The target is a MutT/nudix protein from Pseudomonas.

Target sequence: MVVDKACPVVLRSRETIEILAFVHPMAGVQLVKGSVEPGESTEVAAVRELLEEAGIRGKAGRYLGLLRSITGQTWAFHQCHVTQELPDTWVHFAEDDGGHAFEFFWHPLDSEPSGAWHQIYQDALGFLKRSLAQAPQDSSYPID

Starting minibinder: SRLTKEEMRARIRRSIEKLKPFEPFSEEVREMIAALRRATGEESYDEIARTLRQGEALVWIILG

Predicted starting complex, target first:
């Protein structure tokens, strides 16, 4: 199976679980994603895209699964853990594609996505809510 | 400075090329390509600019 995009999922706990998102100046509200390169694993791609798009160093954690988007692309989601403190909002200047200021913010996962979210991202949020609700086989928390 | 109408039309054509691979799978993409094609013949600066913004936004959503 060919995976087109890798999506790093950064979560934090406040009053509820929140997911990192951003506003693209032309495309509106987005989740971080980017193309998987030839010979690159989706885990590596997710970490690389988090650095490129958000300026954040992270480590891949839980694999959250595959989603077929409404455009026929396949997206792979990886939770990414970040050791640095992240603000409630910030701007990252992404130089690719002619340079854009991405405004990062946190979206509560239990909030209904508004019409500001394109249907592709509304579908992704629904997928993530379902995936995160399943009991994980968390290798970073051994039971023995 | 502002882009000329012809510079916008060139960017519209590039957006069409980027969206074409998804045309068989997505009604939204088909509708956007149709709108972009119509905009190449549009004379209103504001209408060309609006359609270009919509096309580039969809390109980013799918490809960026």
């Amino acid at each position: 199976m060919v995976v087109d995009k890798a999506c790093p999922v950064v979560l934090r706990s406040r009053e509820t679980i929140e997911i990192l998102a951003f506003v693209h100046p032309m495309a509106g509200v987005q989740l971080v994603k980017g193309s998987v390169e030839p010979g690159e694993s989706t885990e590596v791609a997710a970490v690389r895209e988090l650095l490129e798009e958000a300026g954040i160093r992270g480590k891949a954690g839980r694999y959250l699964g595959l989603l077929r988007s409404i455009t026929g692309q396949t997206w792979a989601f990886h939770q990414c853990h970040v050791t640095q403190e992240l603000p409630d909002t910030w701007v990252h200047f992404a130089e690719d594609d002619g340079g854009h200021a991405f405004e990062f913010f946190w979206h509560p996962l239990d909030s209904e996505p508004s019409g500001a979210w394109h249907q592709i991202y509304q579908d992704a949020l629904g997928f993530l809510k379902r995936s995160l609700a399943q009991a994980p086989q968390d290798s970073s928390y051994p039971i023995d | 400075s502002r882009l000329t109408k012809e510079e916008m039309r060139a960017r519209i054509r590039r957006s069409i090329e980027k969206l074409k691979p998804f045309e068989p799978f997505s009604e939204e993409v088909r509708e956007m390509i149709a709108a972009l094609r119509r905009a190449t013949g549009e004379e209103s600066y504001d209408e060309i600019a609006r359609t270009l913004r919509q096309g580039e936004a969809l390109v980013w959503i799918i490809l960026g």

All structures here are modeled, so every effect on binding is a prediction rather than a measurement.

## Mutant 1: L63F

L63F, at the end of the binder's third helix, ranks worse than the starting design. Leu63 makes a backbone hydrogen bond to target Lys5, whereas the Phe63 mutant cannot be placed reliably on the target. Phenylalanine has the same backbone to offer, so that bond does not explain the loss.

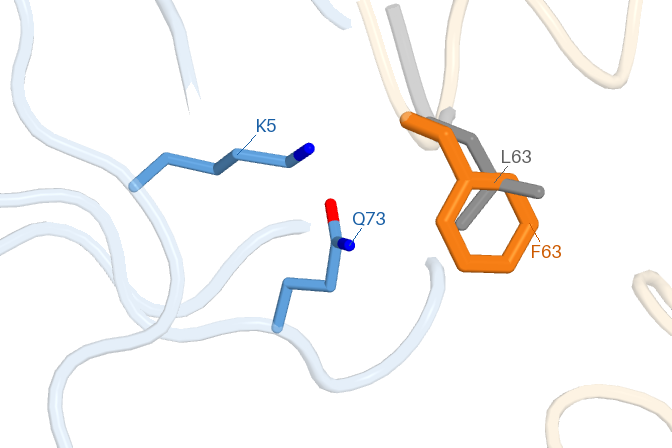
L63F near target Lys5 and Gln73, with the old side chain in gray, the new one in orange and target residues in blue. Dashes in these pictures mark polar contacts in a single prediction; the text counts only contacts that most of the models share.

## Mutant 2: G64E

G64E leaves the ranking essentially unchanged, and the starting design remains the current lead. The binder's terminal Gly64 only grazes target Lys5, Lys33 and Glu53. Glutamate brings a negative charge close to target Asp96, and that repulsion may cancel any attraction to the lysines.

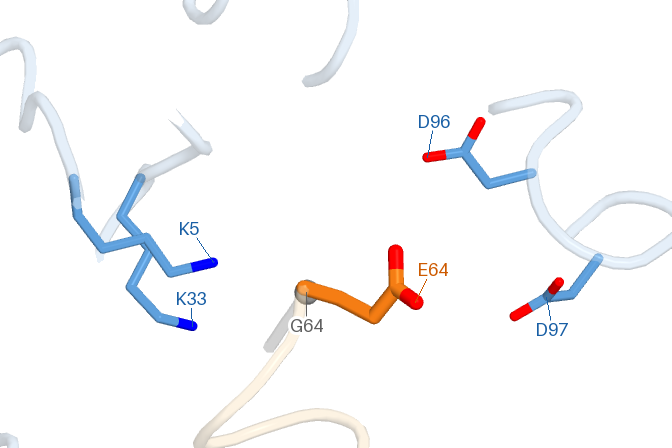
G64E with target Lys5, Lys33, Asp96 and Asp97.

## Mutant 3: F25L

The helix 1 swap F25L ranks about level with the current lead and is not kept. Binder Phe25 rests against target Thr71. The leucine mutant's placement is uncertain, so we cannot tell whether the smaller side chain replaces that contact.

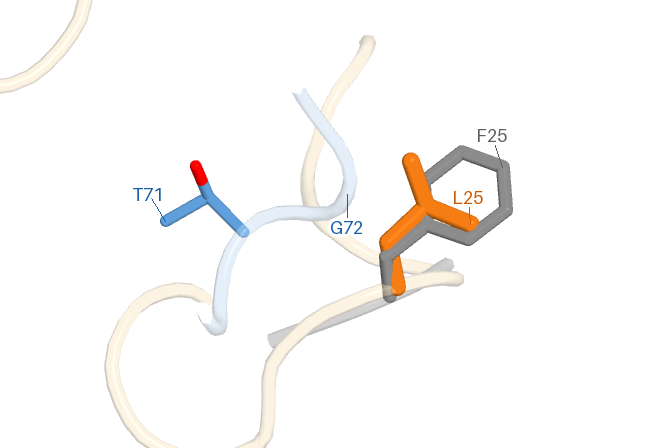
F25L beside target Thr71 and Gly72.

## Mutant 4: A57F

A57F, in helix 3, is predicted to destabilize the complex. Binder Ala57 sits against target Ala27, and with phenylalanine there is no dependable binding pose. Two alanines let the chains approach closely, probably too closely to admit a ring.

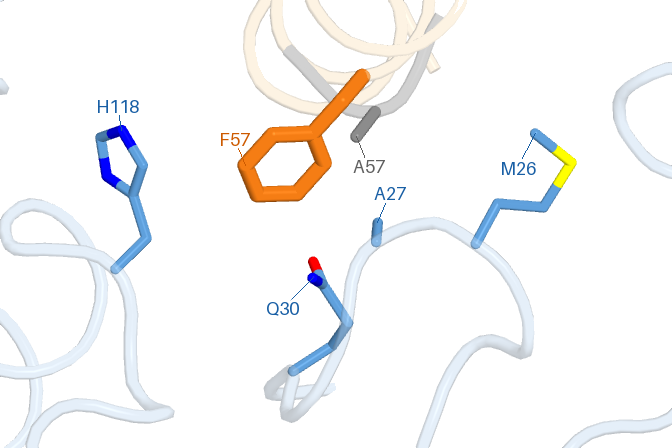
A57F among target Met26, Ala27, Gln30 and His118.

## Mutant 5: A57Y

A57Y also ranks worse, so the binder keeps Ala57. Its contact with target Ala27 again gives way to an uncertain pose. Adding a hydroxyl does not rescue the ring, which suggests that bulk is the shared problem.

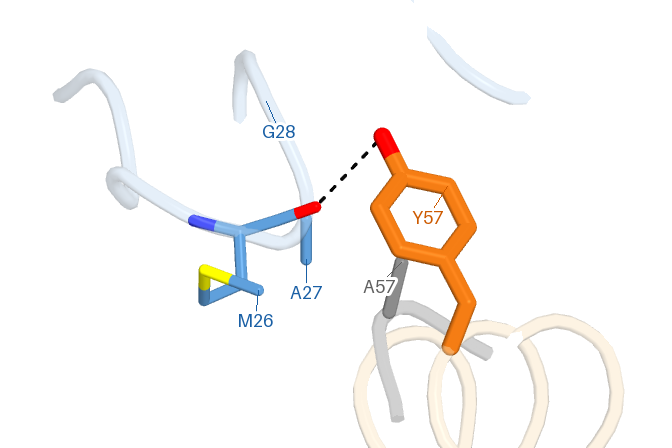
A57Y next to target Met26, Ala27 and Gly28.

## Mutant 6: G64H

G64H is predicted to stabilize the complex and becomes the current lead. Where glycine hardly engaged the target, binder His64 hydrogen-bonds to target Asp96 and lies against Asp97. Histidine can donate a hydrogen bond without bringing glutamate's negative charge, which plausibly suits this acidic loop.

Changes elsewhere may contribute. Binder Ile61 gains contact with target Trp75, and binder Ile62 adds a backbone hydrogen bond to target Lys5. Binder Glu28 shifts its packing from target His118 to Ile70.

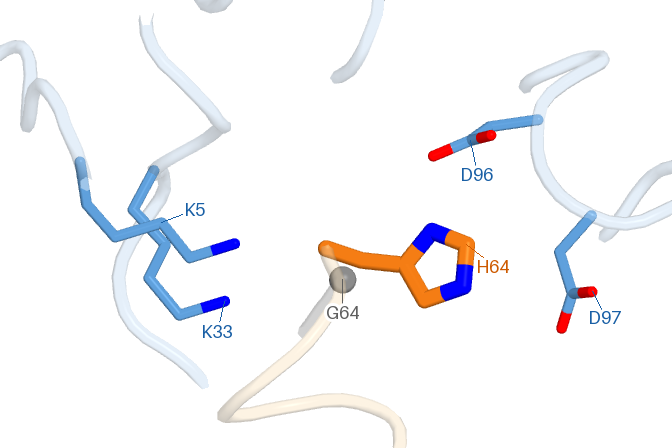
G64H with target Lys5, Lys33, Asp96 and Asp97.

## Mutant 7: I61Y/L63P

The double swap I61Y/L63P ranks far worse. In the current lead, Ile61 nestles among target Trp75, His118, Ile120 and Tyr121, while the backbones of binder Ile61 and Leu63 bond to target Lys33 and Lys5, respectively. The mutant has no trustworthy pose. Tyrosine may overfill the pocket and proline may distort the end of helix 3, but their effects cannot be separated here.

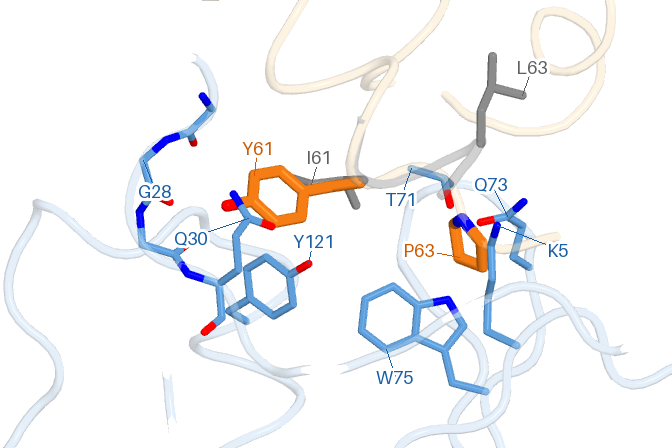
I61Y/L63P superimposed on the earlier design's pose, with target residues including Lys5, Gln73, Trp75 and Tyr121.

## Mutant 8: S26L

S26L, in the loop between the binder's first two helices, is predicted to destabilize the complex. Ser26 hydrogen-bonds to the backbone of target Ile70 and touches Thr71. Leucine preserves the Thr71 contact but has no hydroxyl, so the missing hydrogen bond is the likely cost.

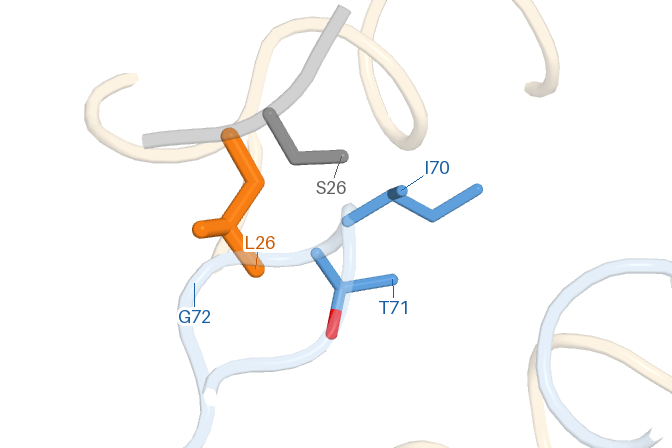
S26L beside target Ile70, Thr71 and Gly72.

## Mutant 9: L58Y

With L58Y in helix 3, the design ranks worse. Binder Leu58 skims target Thr71, His118 and Ile120, and tyrosine brushes only the first two. More tellingly, binder Ile61 loses its packing with target Trp75, Ile120 and Tyr121, as though the larger neighbor keeps it from seating.

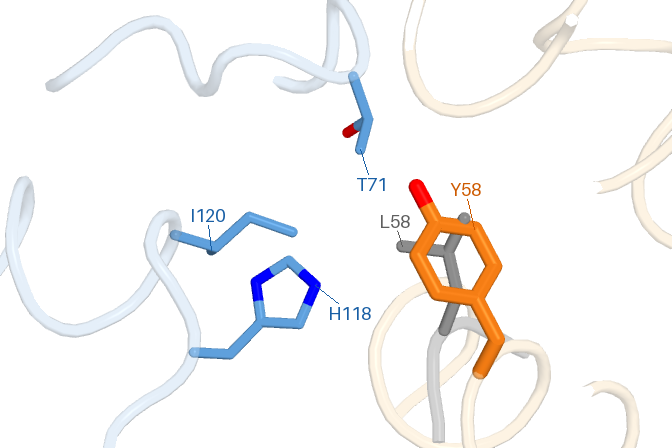
L58Y with target Thr71, His118 and Ile120.

## Mutant 10: F25D/I62V

F25D/I62V ranks better, and both swaps join His64 in the current lead. Binder Phe25 had only glancing contact with target Ile70 and Thr71 by this stage, and Asp25 scarcely reaches target Gly72. In helix 3, Val62 does what Ile62 did, bonding through its backbone to target Lys5 and Gln73 and leaning on Thr71. These contacts do not explain the gain, and neither swap can be credited alone.

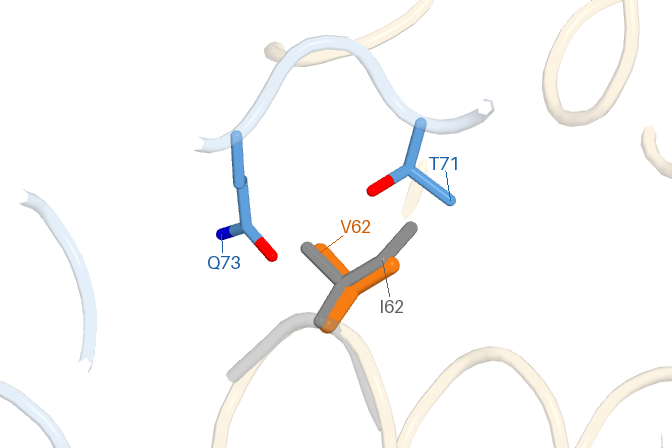
The I62V swap near target Thr71 and Gln73.

## Mutant 11: I61V

Trimming the binder's isoleucine with I61V is predicted to destabilize the complex. Valine retains the backbone bond to target Lys33 and contact with Trp75, Ile120 and Tyr121, but no longer packs against Lys33 or His118. Binder Trp60 also loses target Gln30. One carbon fewer seems to leave the pocket underfilled.

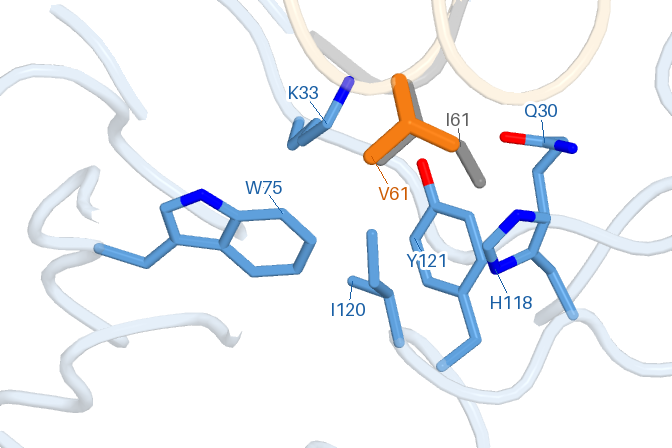
I61V among target Gln30, Lys33, Trp75, His118, Ile120 and Tyr121.

## Mutant 12: H64Q

H64Q makes no appreciable difference to the ranking, so the binder's His64 stays. Its hydrogen bond to target Asp96 is replaced by one from Gln64 to target Glu53, and the Gln64 backbone bonds to target Lys5 and the backbone of Ser35. The terminus apparently has alternative polar arrangements of similar value.

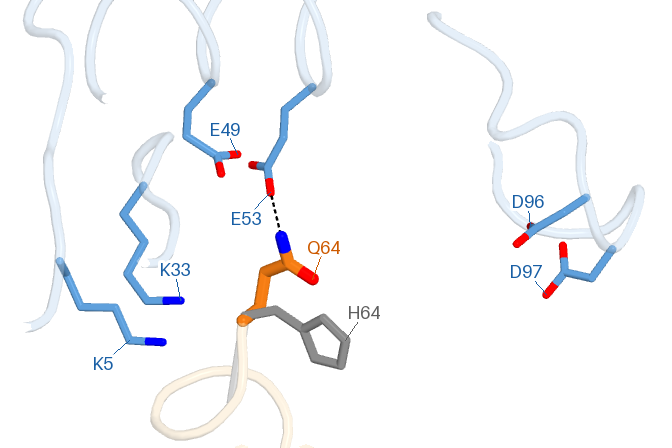
H64Q with target Lys5, Lys33, Glu49, Glu53, Asp96 and Asp97.

## Mutant 13: R53P/V62S

R53P/V62S is predicted to destabilize the complex severely. Binder Arg53 makes only marginal contact with target Met26, while binder Val62 meets target Thr71 and forms backbone bonds to Lys5 and Gln73. The mutant cannot be positioned with confidence. Proline could break helix 3 and serine could weaken the nonpolar contact with Thr71, and either or both may be responsible.

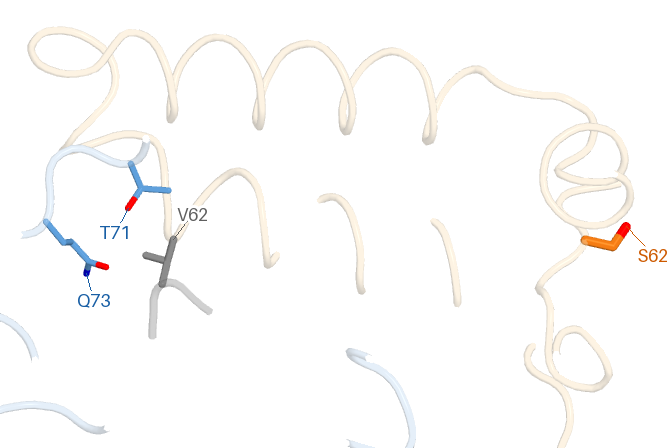
V62S near target Thr71 and Gln73, with the mutant superimposed on the earlier design's pose.

## Mutant 14: E56D

E56D, in helix 3, ranks on a par with the current lead and is not carried forward. Binder Glu56 lies at the fringe of target Met26 and Ala27, and the shorter aspartate settles against Met26. The charge is preserved, and the closer contact brings no evident benefit.

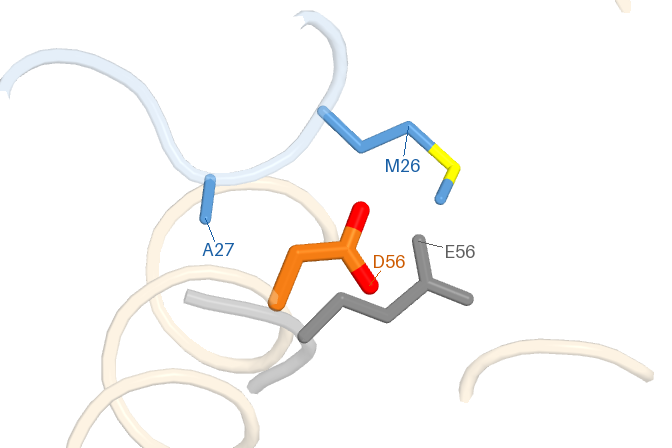
E56D beside target Met26 and Ala27.

## Mutant 15: L58Y

L58Y, now in a binder carrying Asp25 and Val62, ranks far worse. Tyrosine presses against target Thr71 and His118, where leucine made only light contact with those residues and Ile120. The contacts do not account for so large a drop, although crowding beside the Ile61 pocket would fit both tests of this swap.

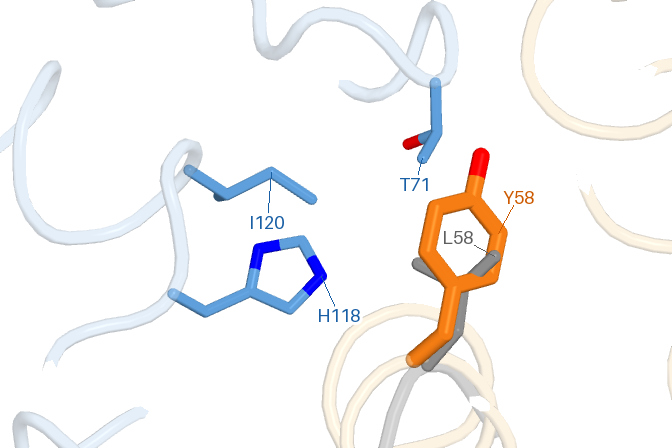
L58Y near target Thr71, His118 and Ile120.

## Mutant 16: I61L

I61L is predicted to destabilize the complex greatly. Binder Leu61 keeps the backbone bond to target Lys33 and still meets His118, Ile120 and Tyr121, but loses packing against Trp75 and Lys33. Leucine and isoleucine are the same size and branch at different carbons, so the pocket appears to select for shape as well as hydrophobicity.

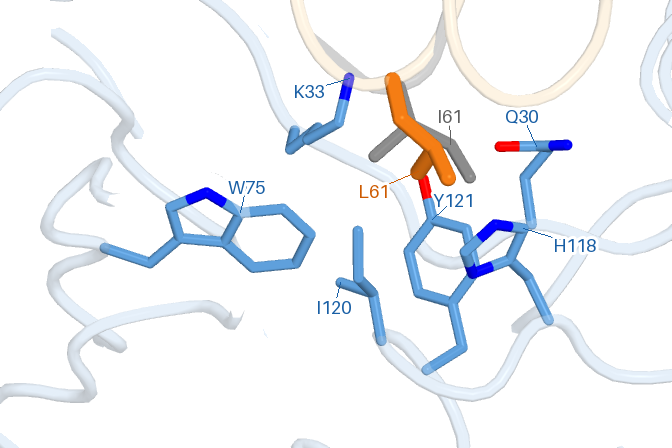
I61L among target Gln30, Lys33, Trp75, His118, Ile120 and Tyr121.

## Mutant 17: E28Y

E28Y, in helix 2, ranks better and becomes the current lead. Binder Glu28 rested against target Ile70. Tyrosine keeps that contact and also reaches target His118, both packing against it and forming a hydrogen bond. A ring with a polar tip seems well suited to bridging those two residues. Meanwhile, binder Phe22 regains contact with target Gln73, and binder Trp60 loses target Gln30.

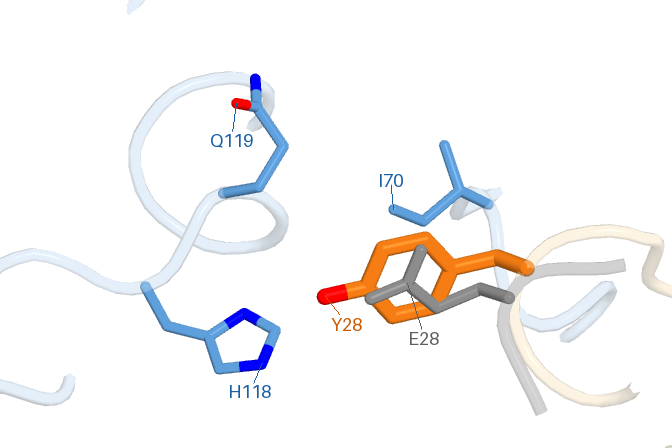
E28Y with target Ile70, His118 and Gln119.

## The final design

The best design overall carries F25D/E28Y/I62V/G64H. It ranks far better than the start, and its interface is predicted with confidence.

Final sequence: SRLTKEEMRARIRRSIEKLKPFEPDSEYVREMIAALRRATGEESYDEIARTLRQGEALVWIVLH

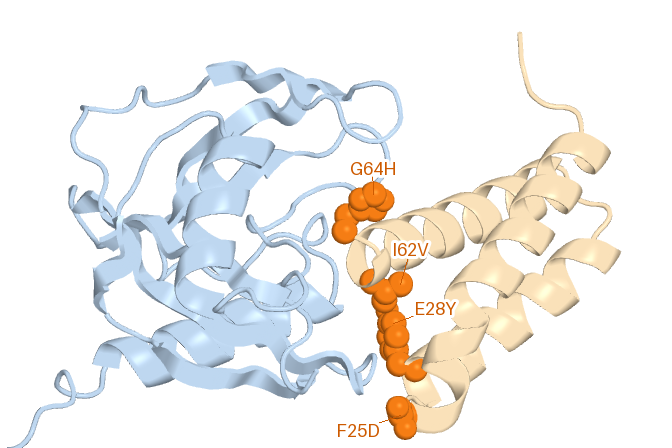
The whole final complex, with the target in pale blue, the binder in pale orange and side chains that differ from the start as orange spheres.

## What the target wants

The predictions favor an interface built around the end of the binder's third helix. Ile61 fills the pocket formed by target Trp75, His118, Ile120 and Tyr121, and neither valine nor leucine substitutes well. The backbone of binder residues 61 to 63 hydrogen-bonds to target Lys33, Lys5 and Gln73. Valine or isoleucine at 62 meets target Thr71, and leucine is preferred to phenylalanine at 63. A small Ala57 suits the approach to target Ala27, while binder Trp60, never swapped, covers target His24, Ala27 and Phe102.

Around this core, the models favor well-placed hydrogen-bonding side chains: serine at binder position 26 for the backbone of target Ile70, tyrosine at 28 to span target Ile70 and His118, and histidine or glutamine at 64 near the target's acidic residues. Binder Phe22 and Val29, also untested, add packing against target Gln73 and Thr71, respectively. Binder positions 25 and 56 look more tolerant.

The predictions argue against aromatic bulk at binder position 57, tyrosine at 58 and leucine at 26. Proline in helix 3 also looks risky, though it was only ever tried alongside another swap.